# Side-chain replacements in an antibody Fv against a Paenibacillaceae protein

A lysine on one of the target's helices is the most distinctive residue of this site: in the starting model, both antibody chains reach it, by charge, by hydrogen bonding and with aromatic rings. The target is a nitrile hydratase alpha/thiocyanate hydrolase gamma domain-containing protein from Paenibacillaceae, and the sequence here may be just one domain of it.

Target sequence: MSKGEQLRQQIIQKAWADPAFKQLLLSDPRKALKEAFQIDVPPHIQLETLEETDSRYYLVIPPNPSTAIRNASDANVRAEW

Starting Fv: VH: QVQLQESGPGLVKPSETLSLTCTVSGFSDDSYHYHWVRQAPGKGLEWLGVIFYDGKTTYNTPFTSRLTISVDTSKNQFSLKLSSVTAADTAVYYCARDKSEVIKHWGQGTLVTVSS VL: EIVLTQSPDFQSVTPKEKVTITCRASQSVLLFPHWYQQKPDQSPKLLIKHISERASGIPSRFSGSGSGTDFTLTINSLEAEDAATYYCQQSFNSPRTFGQGTKLEIK

The two are predicted to dock like this:
Amino acid sequence: MSKGEQLRQQIIQKAWADPAFKQLLLSDPRKALKEAFQIDVPPHIQLETLEETDSRYYLVIPPNPSTAIRNASDANVRAEW
Amino acid sequence: QVQLQESGPGLVKPSETLSLTCTVSGFSDDSYHYHWVRQAPGKGLEWLGVIFYDGKTTYNTPFTSRLTISVDTSKNQFSLKLSSVTAADTAVYYCARDKSEVIKHWGQGTLVTVSS
Amino acid sequence: EIVLTQSPDFQSVTPKEKVTITCRASQSVLLFPHWYQQKPDQSPKLLIKHISERASGIPSRFSGSGSGTDFTLTINSLEAEDAATYYCQQSFNSPRTFGQGTKLEIK
């Protein structure tokens, strides 16, 4: 499991375990990550958090890895997340 | 510079309600969470509960039926009420606050004795 | 509820010696164990947050380590002023819980 996958799982586990963190993560994810995980998200990154429910799911379509420009930048960002 | 100070009666009779207030200097920010923690004489720290900046509360399991934490923003105060007390509730009560998962600022504590 | 069990409950130690206090959690608390110091008749004081990060003003002789369920507070070269009770605490879930405490005395 990559460092980015481990971190993502830890963030999710924290949100499941701690309602106050979950609420902050959904409303202000930069602040939530800074306060709980000491992570500074780079300012050029837009970070959104979404909560799935019994009736609402999200299919995430990542950038196409075959695109050279996106591969250079997005591979580094996605490895962290 | 933030300071927290507990106030309230030092003696409470069994079966009555223990009521404490914490006055917070510099109570100006809605991003802080406010805790009550107690310590029975000669014993360890026991977390009682928290009130979040949005007014929601979470209580430690043994206290869910007896404990109420509330806030009065007009007075820069938050409070604790613990009903139906017994001698087992004799302790030093601390108010405290956090912003970043750790409780950094603590009041000096106030001893409350439950005695007939 | 996550139970934190400290070891030892009590230790009498010689100045300048290395002291190790352990904290075992009943389930993983990830990076959310913290350590507090409480001197007699005083409020608790934050020492170490997030396993290993010293709080502001804490001397470098204090260090923290560990992962998952097993955490350690280390005091290198103990000083007389370090006589206190030490508590681990977790903020991973609700309710937040403290260990039972470890009392250190100076010989």

Everything said here about binding, structures and outcomes alike, is computed rather than measured. Numbering runs sequentially along each chain and follows no antibody convention. Binder residues are marked heavy or light.

The lysine is target K14. At the start it forms a salt bridge with heavy E101, lies against light F32 and F92, and makes hydrogen bonds to the backbone of light S91 and F92. Farther out, heavy CDR2 meets target A20 and light CDR2 meets target Q38. Each trial modifies the working design, meaning the best one so far, and is compared with it.

Trial 1. Light E53Q, set against the target, is a predicted improvement on the starting design. This light CDR2 position hydrogen-bonds to target Q38 both as glutamate and as glutamine, so the replacement removes a charge and preserves the contact. A neutral amide may be the better partner for another amide, since it costs less to take out of water. Heavy K56 also gains a hydrogen bond to target Q23, which could contribute. Light Q53 enters the working design.

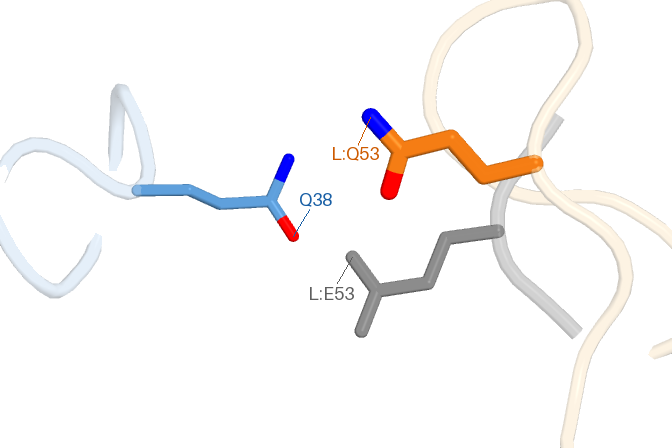
Light E53Q beside target Q38, with the old side chain in gray, the new one in orange and the target residue in blue. In every panel, a dashed line is a polar contact in that particular model; the text follows the consensus of the predictions, so the two can differ.

Trial 2. Following heavy K56H/light L30H, the complex is predicted to be far less stable. In the working design, heavy K56 hydrogen-bonds to target Q23 from CDR2, and light L30 rests on target Q10 and Q13 from CDR1. The variant cannot be placed reliably on the target, so its contacts are unknown. Histidine has less reach than lysine and is more polar than leucine, and either change could be responsible. Neither is kept.

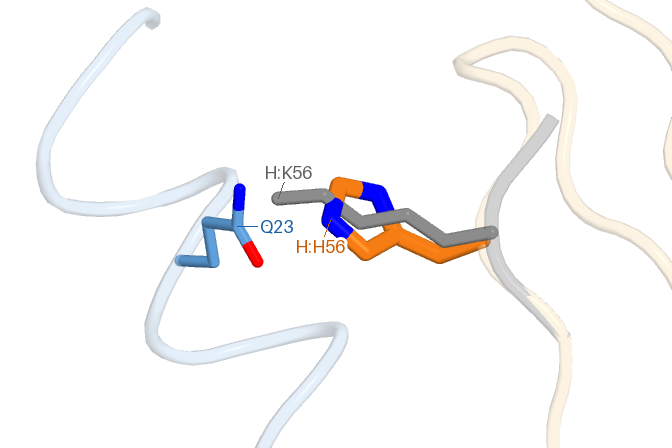
Heavy K56H shown with target Q23.

Trial 3. The heavy E101V variant is expected to associate with the target far less readily than the working design. The glutamate, in heavy CDR3, pairs with target K14 and touches target A36, although it also sits near the like charge of target D18. No dependable binding geometry emerges for valine. A small branched side chain presumably gives up the salt bridge without reaching enough surface to compensate. The glutamate stays.

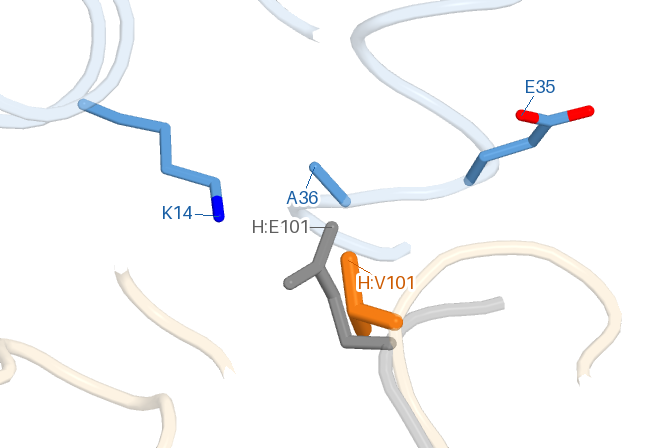
Heavy E101V with target K14, E35 and A36.

Trial 4. The heavy S31Y/D54R mutant is predicted to bind about as avidly as the working design. In heavy CDR1, serine grazes target K31 and E35, and tyrosine grazes target L24 and K31. Heavy position 54, in CDR2, only brushes target Q23 with either charge. Nearby, heavy F52 adds contact with target P19 and Q23, and heavy Y53 gains a backbone hydrogen bond with Q23 while heavy K56 loses its bond to that residue. These shifts appear to cancel, and the pair is not carried forward.

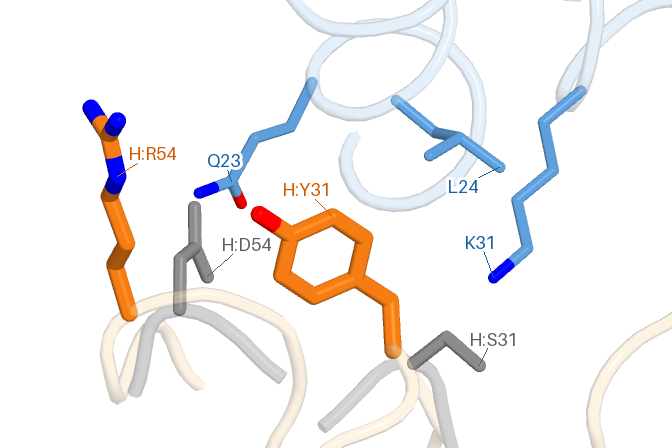
Heavy S31Y/D54R with target Q23, L24 and K31.

Trial 5. With heavy K99N/light Q53N, predicted binding suffers. Heavy position 99, in CDR3, has only marginal contact with target E35 before and after, and light N53 retains the hydrogen bond to target Q38. The contacts therefore do not explain the decline. Losing a positive charge near target E35 and shortening the amide that reaches Q38 are both possible costs, which this trial cannot separate. The working design is unchanged.

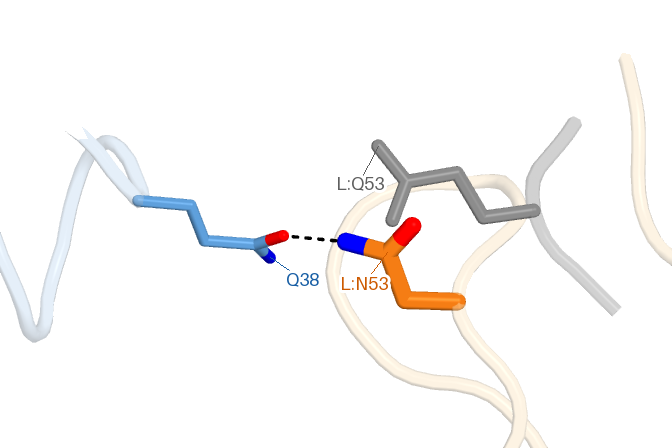
Light Q53N next to target Q38.

Trial 6. The heavy E101Q/light F92Y variant shows greatly reduced binding in the prediction. Both original residues engage target K14: heavy E101 by its charge, and light F92 by its backbone and by a ring that also covers target Q13 and A17. The variant's placement is too uncertain to read. Glutamine cannot form the salt bridge, and the tyrosine hydroxyl may be awkward to accommodate, but the loss cannot be assigned to either alone. Both are dropped.

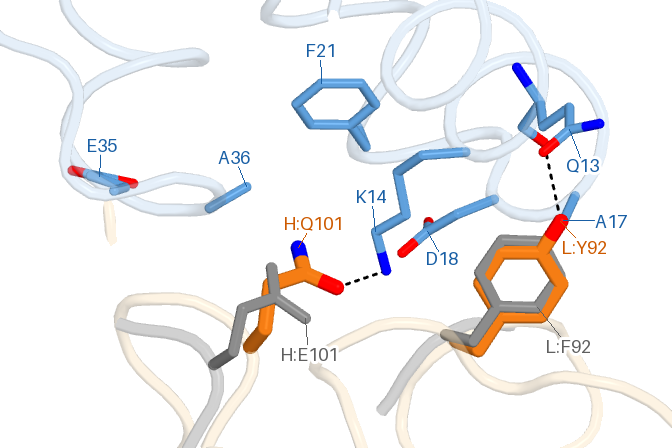
Heavy E101Q/light F92Y among target residues including Q13, K14, A17, D18 and A36.

Trial 7. Light F32I registers as a large predicted regression from the working design. The phenylalanine projects from light CDR1 onto target K14, A36 and F37, and the isoleucine variant finds no trustworthy position on the target. Hydrophobicity alone seems insufficient here. A flat ring can lie along the lysine's carbon chain and meet the target's phenylalanine in a way that a shorter, branched side chain probably cannot. Light F32 is retained.

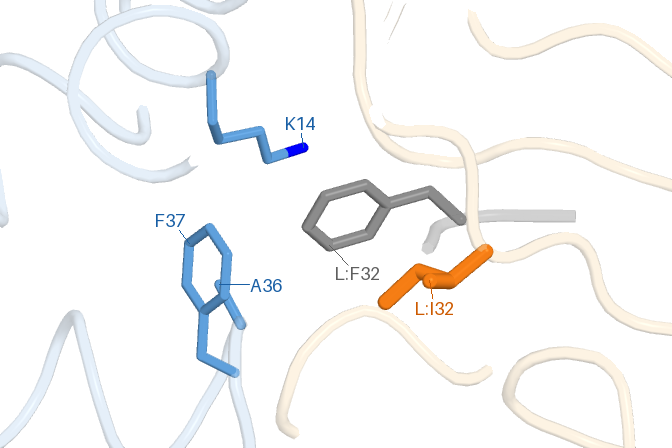
Light F32I with target K14, A36 and F37.

Trial 8. After heavy E101W, the modelled complex is about as stable as before. The salt bridge to target K14 disappears, but the indole spreads across target K14, F21, L24, E35 and A36. It also hydrogen-bonds to target D18, where glutamate presents a like charge. Elsewhere, light H50 and Q53 both lose hold of target Q38. The salt bridge thus looks replaceable when a side chain supplies broad packing and a polar contact, neither of which valine can offer. With no net gain, the working design keeps glutamate.

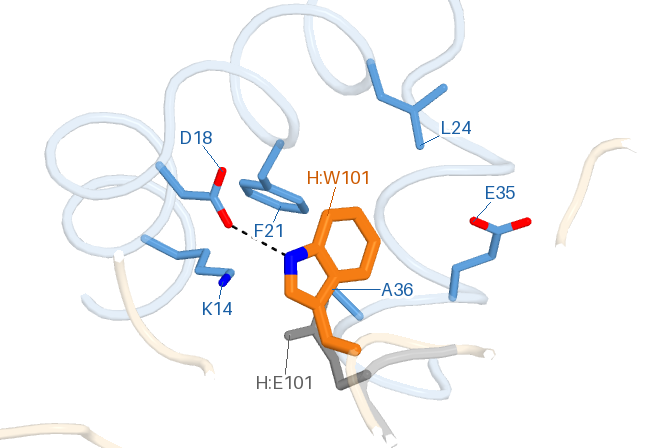
Heavy E101W with target K14, D18, F21, L24, E35 and A36.

Trial 9. The heavy Y53Q/light S94V variant is computed to associate about as readily as the working design. Heavy Y53 lies against target K31, whereas glutamine makes no lasting contact. In light CDR3, serine skims target A17, and valine skims both A17 and D18. Light R96 gains a salt bridge with target D18 but also approaches the like charge of target K14. Gains and losses may offset one another, and neither replacement is adopted.

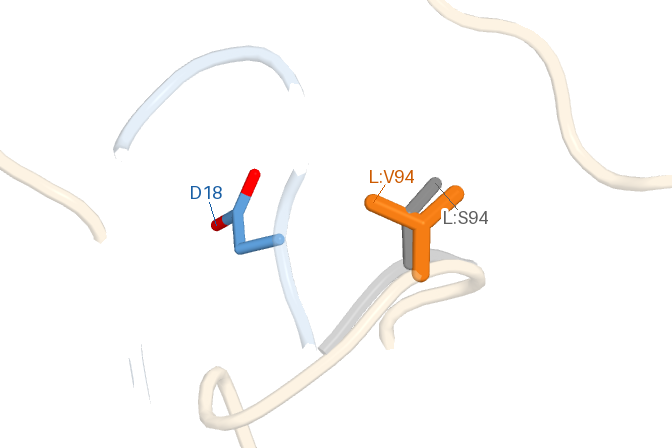
Light S94V near target D18.

Trial 10. The light F32Q mutant is expected to bind far less avidly than the working design. The ring that covers target K14, A36 and F37 is gone, and the model cannot settle on an arrangement for the complex. A flexible polar amide is probably a poor match for this mostly nonpolar patch. Taken with the isoleucine result, this suggests that the size and shape of the ring matter. Phenylalanine remains.

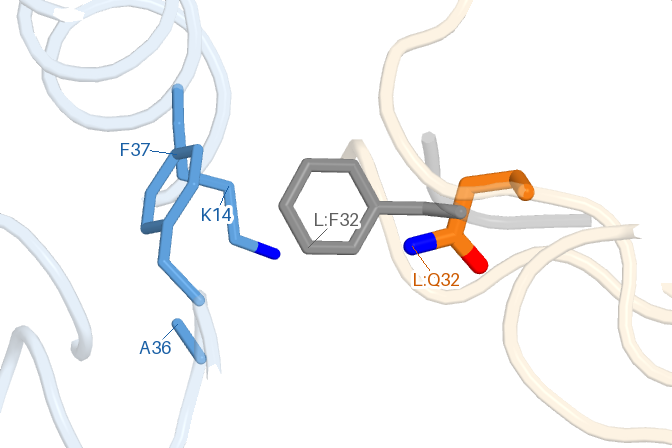
Light F32Q beside target K14, A36 and F37.

Trial 11. In the case of heavy F52Y/T58F, predicted binding improves. Both positions belong to heavy CDR2. The ring at heavy 52 sits on target A20 with or without its hydroxyl. Heavy T58 has no consistent contact, while phenylalanine there reaches target P19 and A20, and heavy H33 also gains a hydrogen bond to target E35. Proline and alanine offer a nonpolar surface well suited to a ring, making the new packing a plausible cause, though neither replacement is tested alone. Both join the working design.

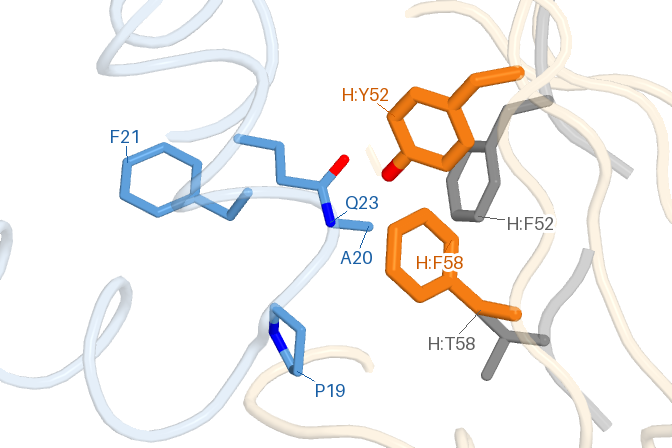
Heavy F52Y/T58F with target P19, A20, F21 and Q23.

Trial 12. The light F92V variant shows much weaker computed binding. Valine preserves the backbone hydrogen bond to target K14 but loses the packing against target Q13, K14 and A17. The surroundings also shift: light L30 leaves target Q10 and meets K14, light L31 gains contact with target F37, and heavy H33 loses its bond to target E35. The backbone bond is apparently not enough without a large side chain lying along this helix. Light F92 stays.

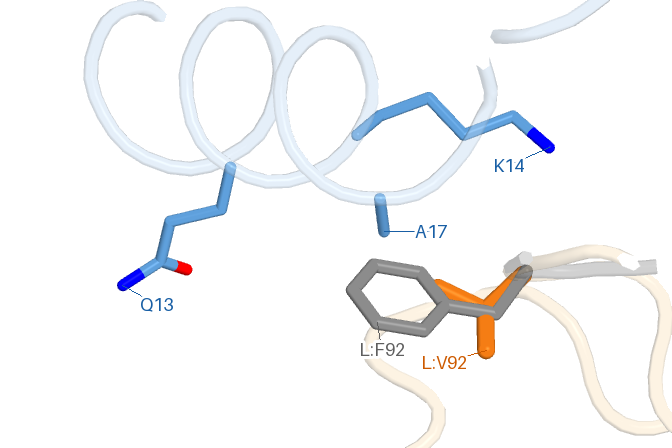
Light F92V with target Q13, K14 and A17.

Trial 13. Heavy Y52W/light F32G is, by prediction, a large step back from the working design. Tryptophan maintains the contact with target A20, but glycine has no side chain to cover target K14, A36 and F37. Heavy D30 gains a salt bridge and a backbone hydrogen bond with target K31, and heavy S100 meets target E35. Against that, heavy F58 leaves target P19, and the bonds from heavy H33 to target E35 and light Q53 to target Q38 are lost. The earlier single replacements of light F32 make its missing ring the likelier cause, though tryptophan may add to the cost. Neither is kept.

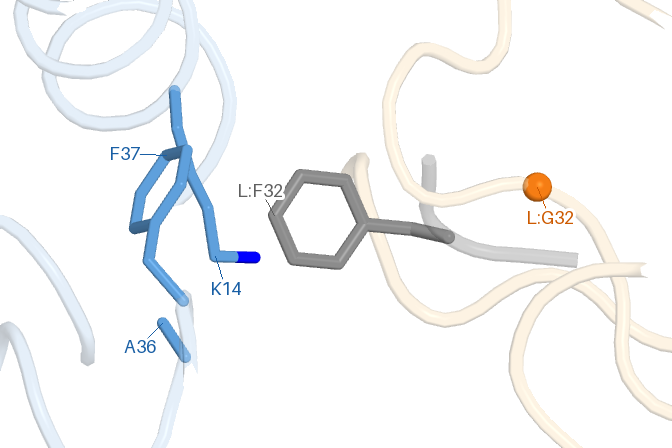
Light F32G shown with target K14, A36 and F37.

Trial 14. Following heavy D98T/light N93A, the complex is predicted to be more stable. Heavy position 98, in CDR3, has no persistent target contact in either form, and light position 93 rests on target A17 in both. The contacts leave the gain unexplained. Alanine may suit the small nonpolar A17 better than an amide does, or threonine may influence the shape or charge of the heavy loop. Both replacements are carried forward.

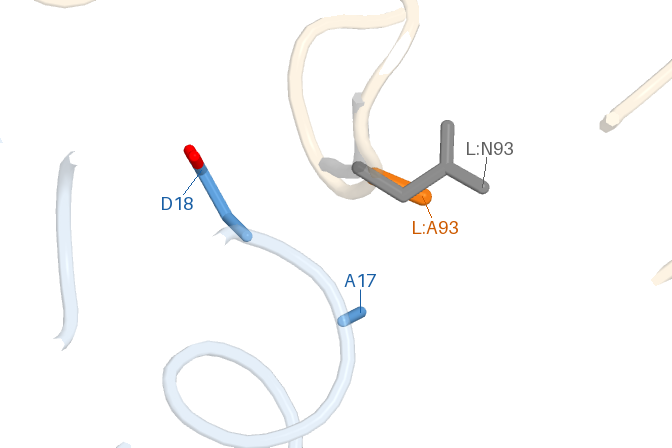
Light N93A beside target A17 and D18.

Trial 15. The heavy E101F variant is expected to associate less readily than the working design. Phenylalanine trades the salt bridge for packing against target K14, F21, E35 and A36, while light R96 gains a salt bridge with target D18. Unlike tryptophan, this ring cannot hydrogen-bond to D18 and does not pack against target L24, which may be why it compensates only partly. That comparison is loose, because tryptophan is tested on an earlier working design. Glutamate is retained.

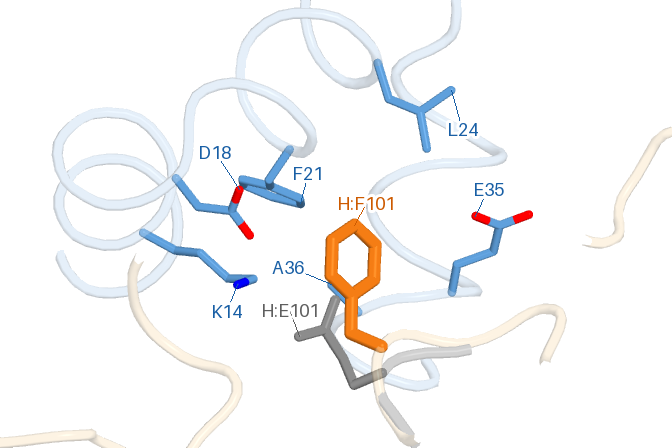
Heavy E101F among target K14, D18, F21, L24, E35 and A36.

Trial 16. The heavy S31Y/light F32R mutant is predicted to bind far less avidly than the working design. Heavy Y31 lies against target K31, which serine only grazes. Light R32 gives up target K14, A36 and F37 and merely brushes Q38, and its positive charge would be poorly placed beside the lysine. Since heavy S31Y is tolerated in the pair of trial 4, the arginine is the more probable cause. Both are set aside.

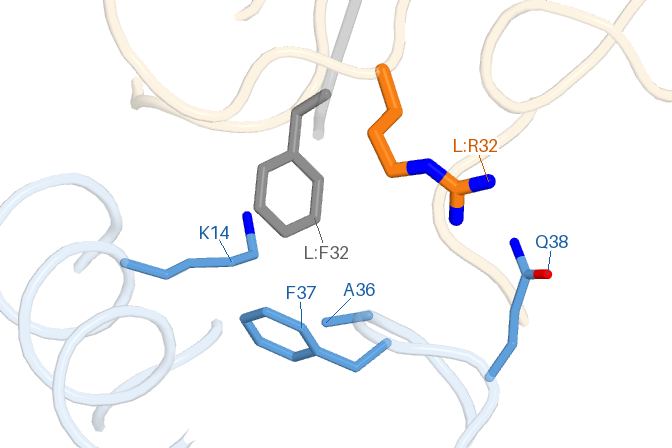
Light F32R with target K14, A36, F37 and Q38.

The best design of the series is the one from trial 14. It carries heavy F52Y/T58F/D98T and light E53Q/N93A, and its predicted binding is far better than that of the start.

Final Fv: VH: QVQLQESGPGLVKPSETLSLTCTVSGFSDDSYHYHWVRQAPGKGLEWLGVIYYDGKTFYNTPFTSRLTISVDTSKNQFSLKLSSVTAADTAVYYCARTKSEVIKHWGQGTLVTVSS VL: EIVLTQSPDFQSVTPKEKVTITCRASQSVLLFPHWYQQKPDQSPKLLIKHISQRASGIPSRFSGSGSGTDFTLTINSLEAEDAATYYCQQSFASPRTFGQGTKLEIK

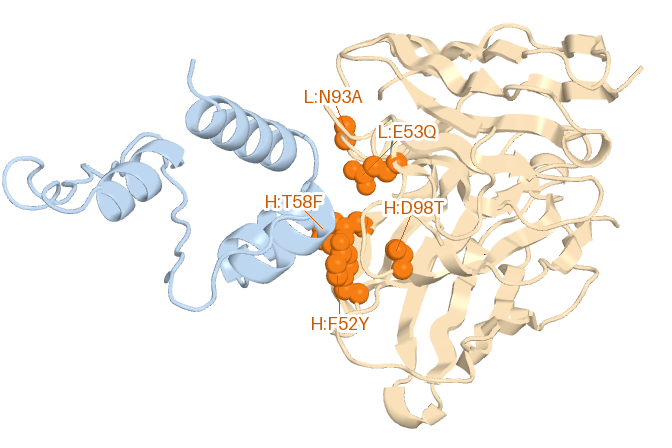
The whole final complex, with the target in pale blue, the binder in pale orange and the side chains that differ from the start as orange spheres.

The predictions favor a binder that surrounds target K14. They call for phenylalanine at light 32, over target K14, A36 and F37, and at light 92, along target Q13, K14 and A17, with the backbone of light S91 and F92 hydrogen-bonding to the lysine. At heavy 101 they favor glutamate for its salt bridge. Tryptophan does about as well there through different contacts, phenylalanine worse and valine far worse.

Around this core, the favored design has aromatic rings at heavy 52 and 58 covering target A20, the latter also reaching P19, and a neutral glutamine at light 53 that joins light H50 at target Q38. Light A93 sits on target A17, which also makes a backbone-to-backbone hydrogen bond with light S94. Heavy K56 meets target Q23 and light L30 meets target Q10. The support for heavy Y52 and F58, and for heavy T98 and light A93, applies to each pair as a whole.

The predictions argue against removing either light-chain ring beside target K14, even for another hydrophobic residue, and against giving up the heavy E101 salt bridge without broad contacts in return. They also disfavor the pairs heavy K56H/light L30H, heavy K99N/light Q53N and heavy E101Q/light F92Y. Heavy 31, 53 and 54 and light 94 appear more tolerant, at least in the combinations of trials 4 and 9.